Side-chain edits in a minibinder against a 4'-phosphopantetheinyl transferase domain

The target was a 4'-phosphopantetheinyl transferase domain-containing protein from the Parcubacteria group.

Target sequence: MVGIDIIKIDRFRGFRREEYGFWRNVFTHDEWGGAFASAFPARRLAGVFACKEAVMKAVGSSYLGRFDKISVNSDTSGKPFVRLSDDDVEVSVSISHEKEYAVAFAIKIN

Starting binder sequence: SYYNKILRIMKKNLNPEQYEFGKRLLKKAAKGDEDAAFELGVFVMSQGFPDRDFEEFARLLEAFVEEVRRRNQ

Computed backbone of the complex, before any changes:
């Protein structure tokens, strides 16, 4: 019911804005656009990716490898929240960055 | 070779544009770029290959990365 993931930000330095078409099954258009509008796209992409991995671990089998079933959004205060393809499943998340890593935590509420 | 076996699975399952993208990543991985290998793994996983093909791809990619490590040590 709990998932955690950690990933090196540098793994996302090679992602290029113009290549979204190859990555649309991993990142939503909004996630991609938000990352490349930020000062540090790799850092944002790493956070989103880690968050999706943590959610997959917290929810389990039907979501494993299914990046397309998870979207990472921000509320008006900048706090991350996720939307899942299953309306019945509720997950709370947190994302942090430290040095060269992004870390995400997910807890299945129901 | 692992390289050619990986190309064969990708060609079977990807359209030409996706195949060339995956091949570019594999070429970088062949030169020791393990971040490119990571990208290729995520890219292929996101494409929804049949389970048998993805399992074989993952096995071959892992073996290929290890082979390249041995060559470049």
């Amino acid at each position: 019911m709990v998932g955690i993931d950690i990933i090196k930000i540098d793994r996302f330095r090679g992602f290029r804005r113009e290549e979204y078409g190859f990555w649309r099954n991993v990142f939503t258009h909004d996630e991609w656009g938000g990352a490349f509008a930020s000062a540090f796209p790799a850092r944002r992409l790493a956070g989103v990716f880690a968050c999706k991995e943590a959610v997959m671990k917290a929810v389990g089998s039907s979501y494993l490898g299914r990046f397309d079933k998870i979207s990472v959004n921000s509320d008006t205060s900048g706090k991350p929240f996720v939307r899942l393809s299953d309306d019945d499943v509720e997950v709370s998340v947190s994302i942090s960055h430290e040095k060269e890593y992004a870390v995400a935590f997910a807890i299945k509420i129901n | 070779s692992y390289y050619n076996k990986i190309l064969r699975i990708m060609k079977k399952n990807l359209n030409p544009e996706q195949y060339e993208f995956g091949k570019r990543l594999l070429k970088k991985a062949a030169k020791g770029d393990e971040d490119a290998a990571f990208e290729l793994g995520v890219f292929v996983m996101s494409q929804g290959f049949p389970d048998r093909d993805f399992e074989e791809f993952a096995r071959l990619l892992e073996a290929f990365v290890e082979e390249v490590r041995r060559r470049n040590q």

All structures and outcomes described here were predicted by computation, and none was measured in an assay.

1. The first candidate carried D35S, F38L and E39D in the binder's third helix. D35 had grazed target D10 and R11, F38 had packed against target I7, R11, F12 and F49, and E39 against target F15 and W23. It ranked far below the starting design, with no reliable binding pose. Shortening side chains over this largely hydrophobic surface may have left it poorly covered.

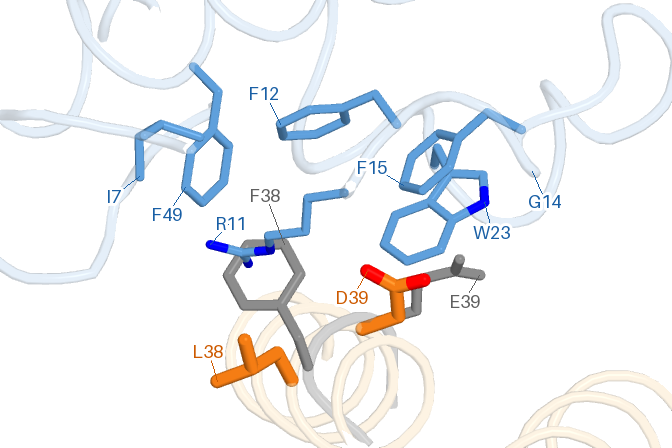
Edits E39D and F38L near target F12, F15, W23 and F49, with old side chains gray, new ones orange and target residues blue. Only one of the repeated predictions is pictured each time, with dashes for its possible hydrogen bonds; the discussion ignores those that don't recur across predictions.

2. V42Y replaced a third-helix valine that sat against target W23, V26 and F49. The candidate came out far behind in the prediction and could not be placed with confidence. Tyrosine was probably too large for the space between these residues.

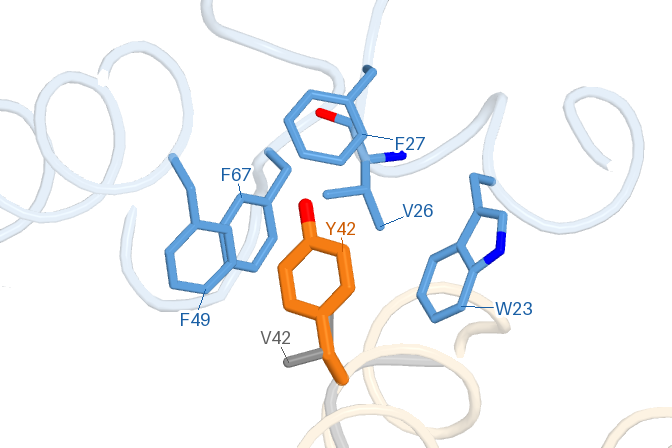
V42Y overlaid on the parent pose, near target W23, V26 and F49.

3. F21Y, in the second helix, was combined with F38H and E39D. Binder F21 had rested on target F22 and W23, F38 on the patch around target F12, and E39 on target F15 and W23. The ranking was far worse, and the pose uncertain. Polar groups on two rings facing hydrophobic residues may have been costly, although no edit was isolated.

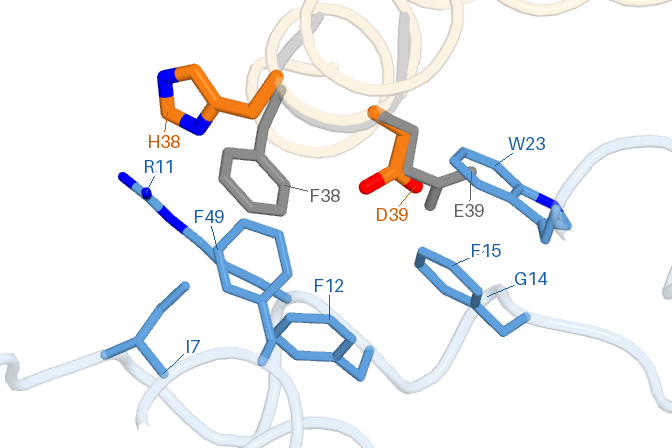
F38H and E39D overlaid on the parent pose, near target F12, F15 and W23.

4. F21I and F38L exchanged two binder rings, one against target F22 and W23 and the other against target I7, R11, F12 and F49, for aliphatic chains. This candidate ranked much lower and lacked a dependable pose. Hydrophobicity alone was apparently insufficient at one or both sites.

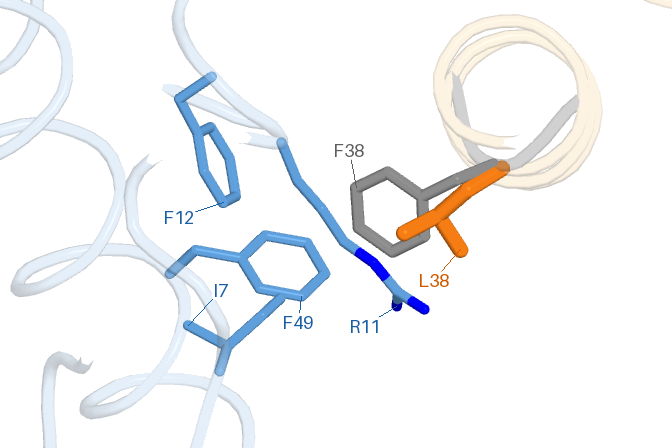
F38L overlaid on the parent pose, near target I7, R11, F12 and F49.

5. E39Y altered the glutamate beside target F15 and W23, and S46E a serine that touched target N25 and hydrogen-bonded to its backbone. The pair fell far behind in the prediction, with no convincing complex. Either larger side chain might have crowded the interface.

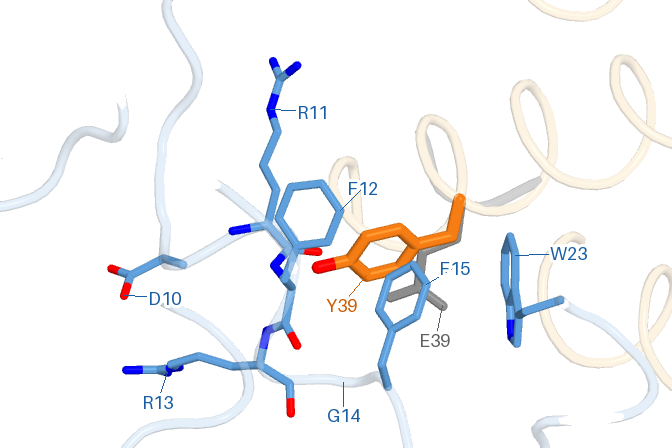
E39Y overlaid on the parent pose, near target F15 and W23.

6. D51E lengthened a fourth-helix residue that had no steady contact with the target. The candidate ranked about level with the parent sequence and was not kept. E51 also stayed clear of the target, and the salt bridge from binder R24 to target E19 disappeared, suggesting that this bridge contributed little.

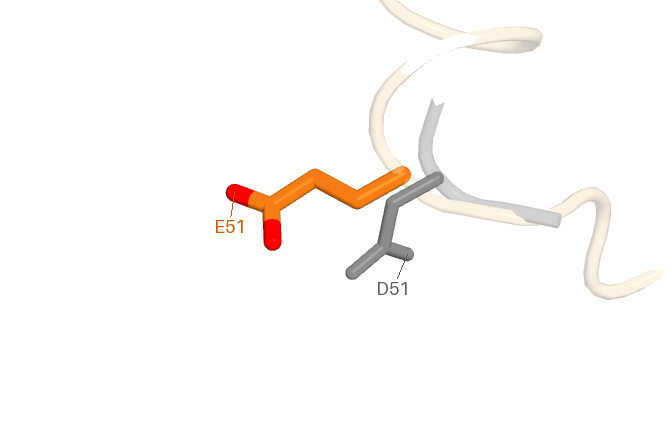
D51E, with no target residue close enough to be drawn.

7. The next edits were E17F, F38V and F43I. Binder E17, in the second helix, had leaned on target F22; F38 had covered the patch around target F12; and F43, in the third helix, had met target F22 and W23. Together they ranked far worse, leaving the pose unresolved. Replacing two rings with smaller branched chains plausibly removed too much packing.

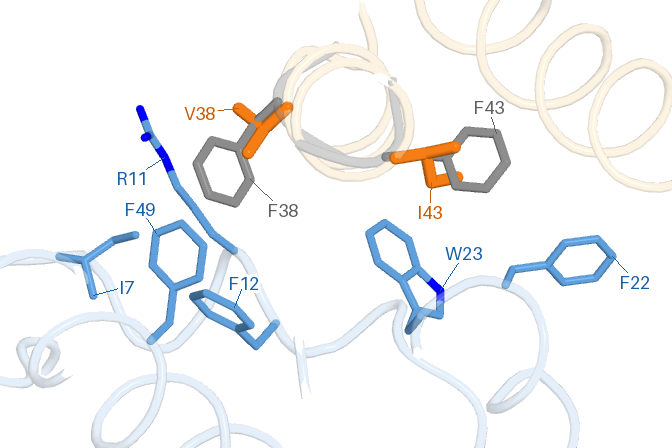
F38V and F43I overlaid on the parent pose, near target F12, F22, W23 and F49.

8. Q18H, F38W and M45G came together. Binder Q18, in the second helix, had only brushed target F22, F38 had contacted target I7, R11, F12 and F49, and M45, in the third helix, had touched target F67. The candidate ranked higher and became the parent sequence. H18 now packed on target F22, W38 kept the phenylalanine's partners, and G45 made no steady contact. Binder D35 gained a salt bridge with target R11, while E39 lost contact with target W23. Added ring surface may have helped, but no single edit could be credited.

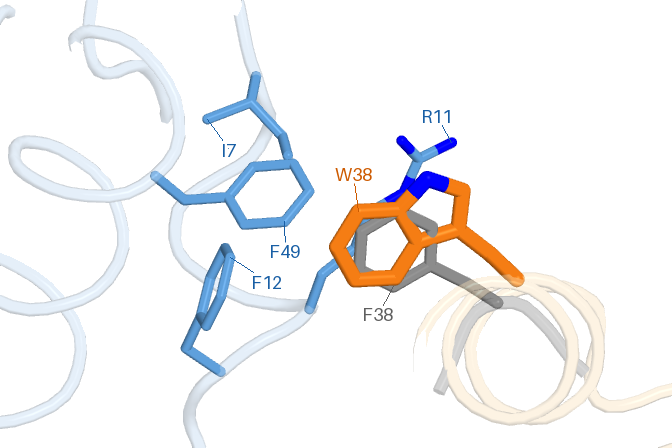
F38W beside target I7, R11, F12 and F49.

9. R24E, V42P and S46R changed a second-helix arginine by now scarcely touching target E19, the valine against target W23, V26 and F49, and the serine bonded to target N25. The prediction put this candidate far behind, without a trustworthy pose. Proline could have distorted the third helix, and the new glutamate might have been repelled by target E19.

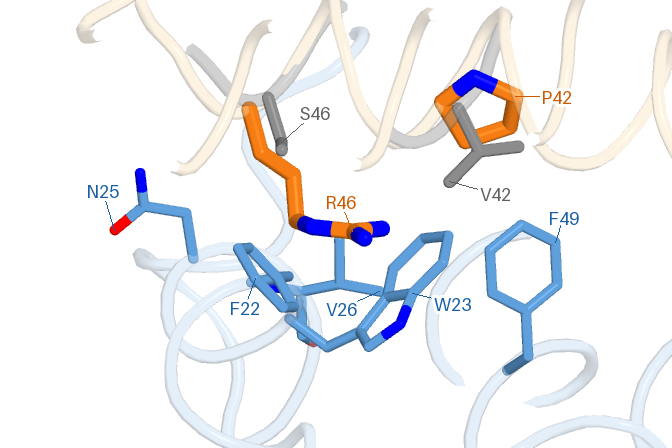
V42P and S46R overlaid on the parent pose, near target W23, N25, V26 and F49.

10. E17M alone replaced the binder glutamate lying against target F22. It ranked far lower, and no reliable pose emerged. The contacts did not explain this, since methionine would ordinarily suit an aromatic neighbor.

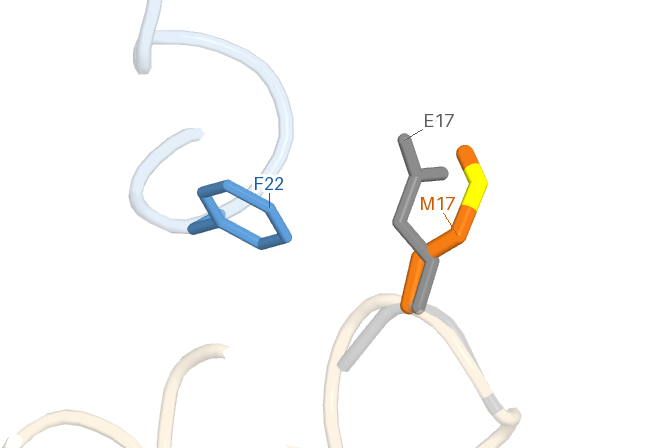
E17M overlaid on the parent pose, near target F22.

11. F21L substituted leucine for the binder ring on target F22 and W23. The result was a much worse ranking and an uncertain placement. As this edit stood alone, it suggested that the two target rings needed phenylalanine's broad, flat face.

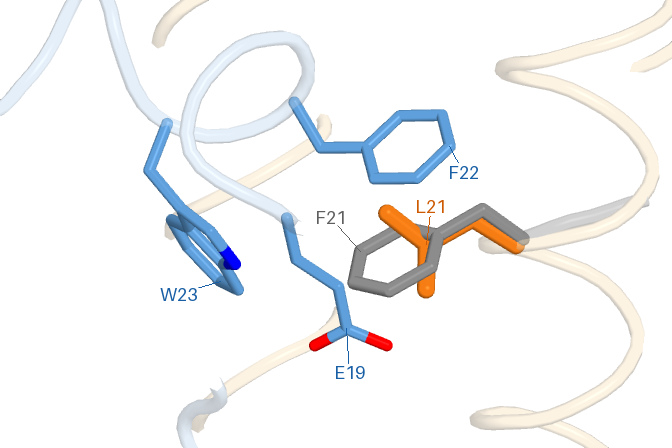
F21L overlaid on the parent pose, near target E19, F22 and W23.

12. E17I and E39S removed two binder glutamates, which had touched target F22 and F15, respectively. The candidate came out far behind, with no settled pose. Position 17 had now lost its glutamate in three poorly ranked candidates, although E39S might also have contributed here.

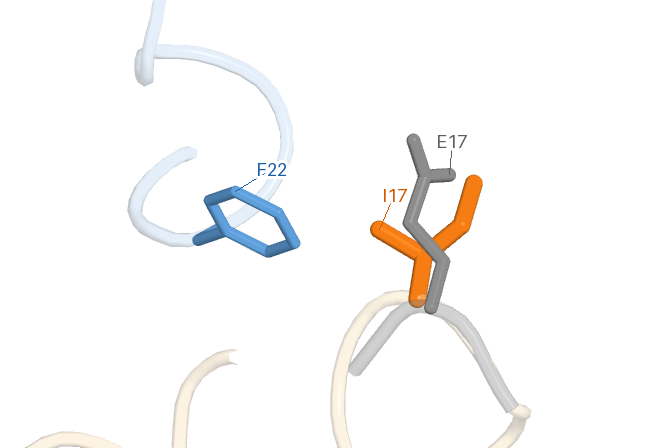
E17I overlaid on the parent pose, near target F22.

13. F21W and F43L changed both binder phenylalanines on target F22 and W23, while Q47E changed a third-helix glutamine in marginal contact with target F22 and N25. The combination ranked far worse and gave no credible pose. Enlarging one ring while removing the other may have spoiled their fit around the target pair.

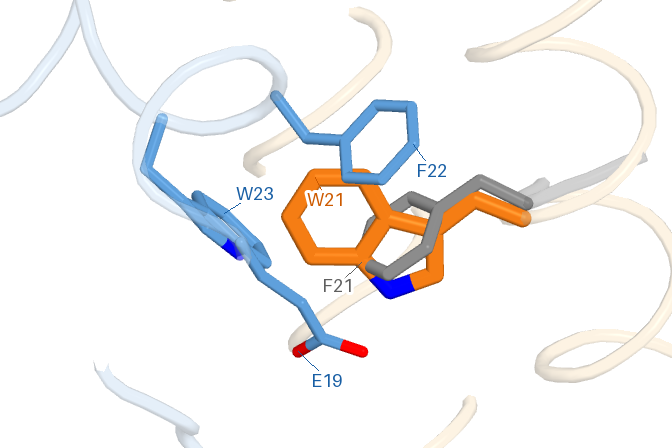
F21W overlaid on the parent pose, near target E19, F22 and W23.

14. F21Y added a hydroxyl to the ring on target F22 and W23, and D35N neutralized the aspartate that packed on and formed a salt bridge with target R11. This candidate ranked much lower, and its pose was undetermined. Either a poorly accommodated hydroxyl or the missing charge could have been responsible.

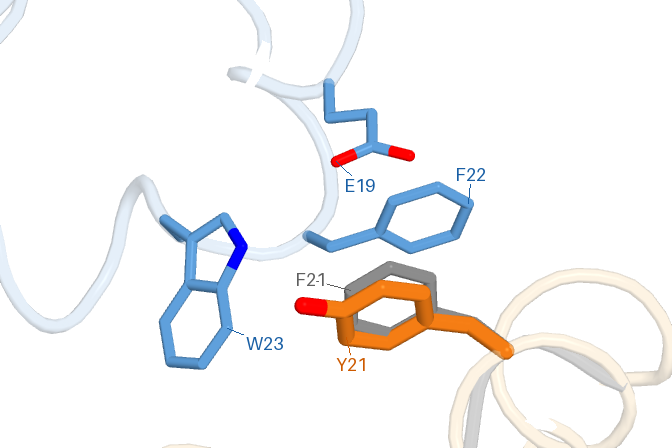
F21Y overlaid on the parent pose, near target E19, F22 and W23.

15. D35G removed the binder side chain paired with target R11. The candidate came out ahead in the prediction and became the parent sequence. G35 had no steady target contact, so the salt bridge was dispensable, which pointed toward F21Y as the previous candidate's problem. The contacts did not explain the gain itself.

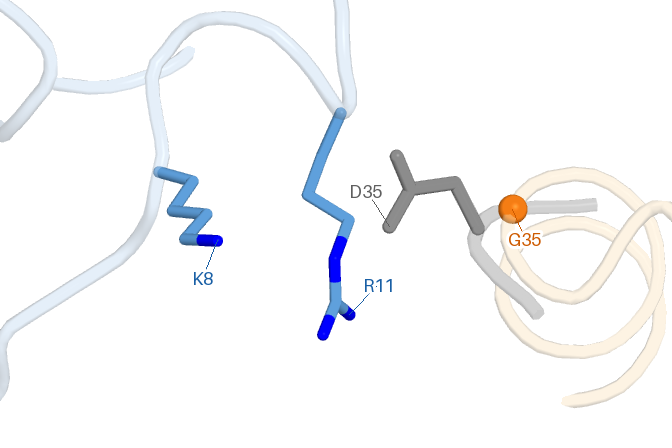
D35G near target K8 and R11.

16. G35N restored a side chain where glycine had made no steady contact, and E39A shortened the glutamate then touching target F15 and W23. The candidate ranked better, and both edits were carried forward. N35 hydrogen-bonded to the backbone of target D10 and packed on target R11, while A39 retained both aromatic partners. Binder F21 gained contact with target E19, and S46 no longer packed on target N25, though its hydrogen bond remained. The new bond at position 35, the removal of charge beside two rings, or both may have helped.

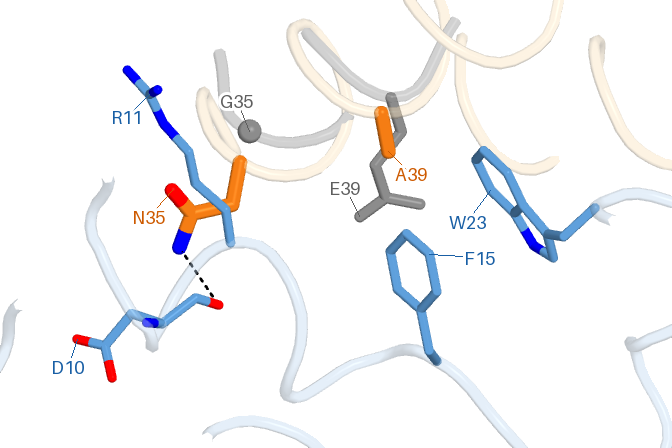
E39A and G35N near target D10, R11, F15 and W23.

17. F21E, N35S and W38A replaced the ring on target E19, F22 and W23, the asparagine bonded to target D10, and the tryptophan on the patch around target F12. They ranked far below the parent sequence, with no dependable complex. Losing two large rings and placing an acid near target E19 probably both counted against them.

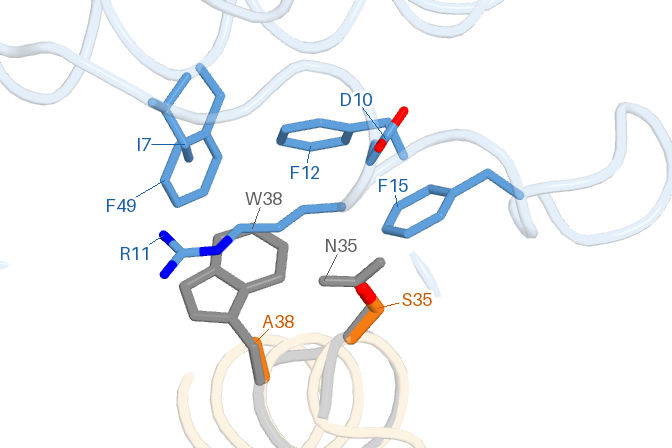
W38A and N35S overlaid on the parent pose, near target D10, R11, F12 and F49.

18. V42I added one carbon to the binder side chain against target W23, V26 and F49. The ranking was essentially unchanged, and valine was retained. I42 touched target W23 and F49 but no longer V26, so the site seemed to tolerate slight enlargement without rewarding it.

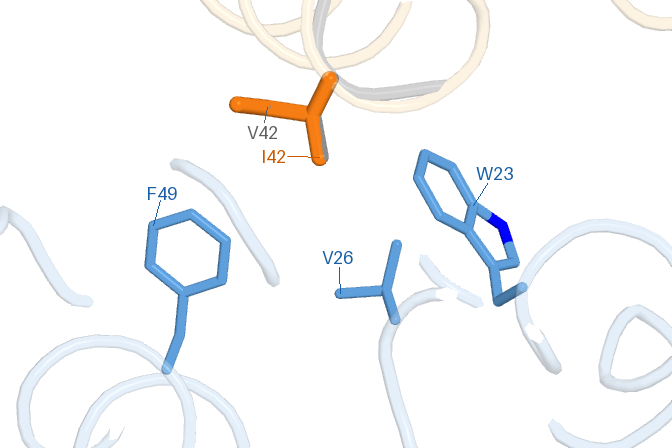
V42I beside target W23, V26 and F49.

19. W38F returned phenylalanine to the site on target I7, R11, F12 and F49, while N72R and Q73R changed two C-terminal binder residues with no steady target contact. The candidate came out about even and was not adopted. F38 kept the same partners, and neither arginine engaged the target. Either ring therefore seemed adequate at position 38.

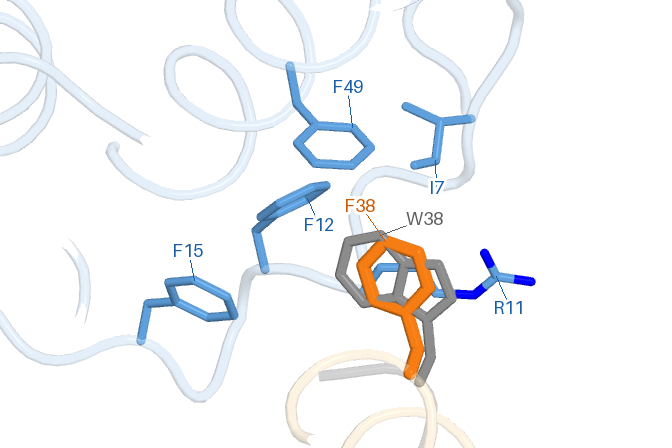
W38F near target I7, R11, F12, F15 and F49.

The best design was candidate 16, which carried Q18H, D35N, F38W, E39A and M45G relative to the start. It ranked far higher than the starting design, and its interface was predicted with confidence.

Final binder sequence: SYYNKILRIMKKNLNPEHYEFGKRLLKKAAKGDENAAWALGVFVGSQGFPDRDFEEFARLLEAFVEEVRRRNQ

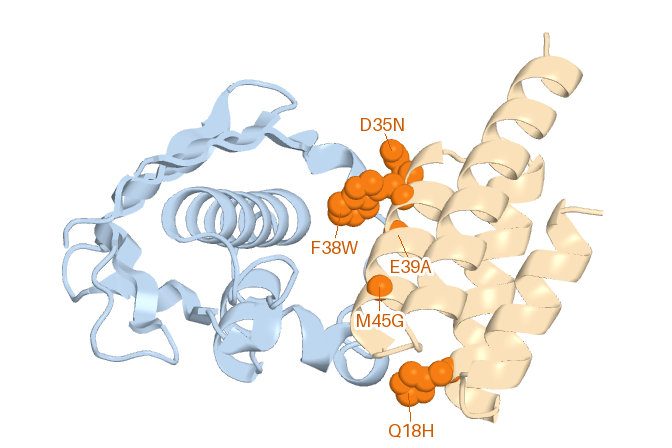
The final complex, with the target pale blue, the binder pale orange and side chains differing from the start shown as orange spheres.

The predictions favored a binder that covered the target's aromatic surface with closely fitting side chains. At binder position 21, against target F22 and W23, they favored phenylalanine, and even leucine was rejected. F43 shared those partners, although it was never changed alone. Position 38, over target I7, R11, F12 and F49, suited tryptophan or phenylalanine, and position 42, against target W23 and F49, suited valine or isoleucine.

Around this core, the best design had E17 and H18 on target F22, a small A39 against target F15 and W23, and neutral N35 and S46 hydrogen-bonded to the target backbone at D10 and N25. Neither the salt bridge to target E19 nor that to R11 appeared necessary. The predictions argued against tyrosine at binder position 42 and hydrophobic replacement of E17. On the weaker evidence of combined edits, they also disfavored smaller side chains at 38 and 43, proline at 42, and long charged ones at 46.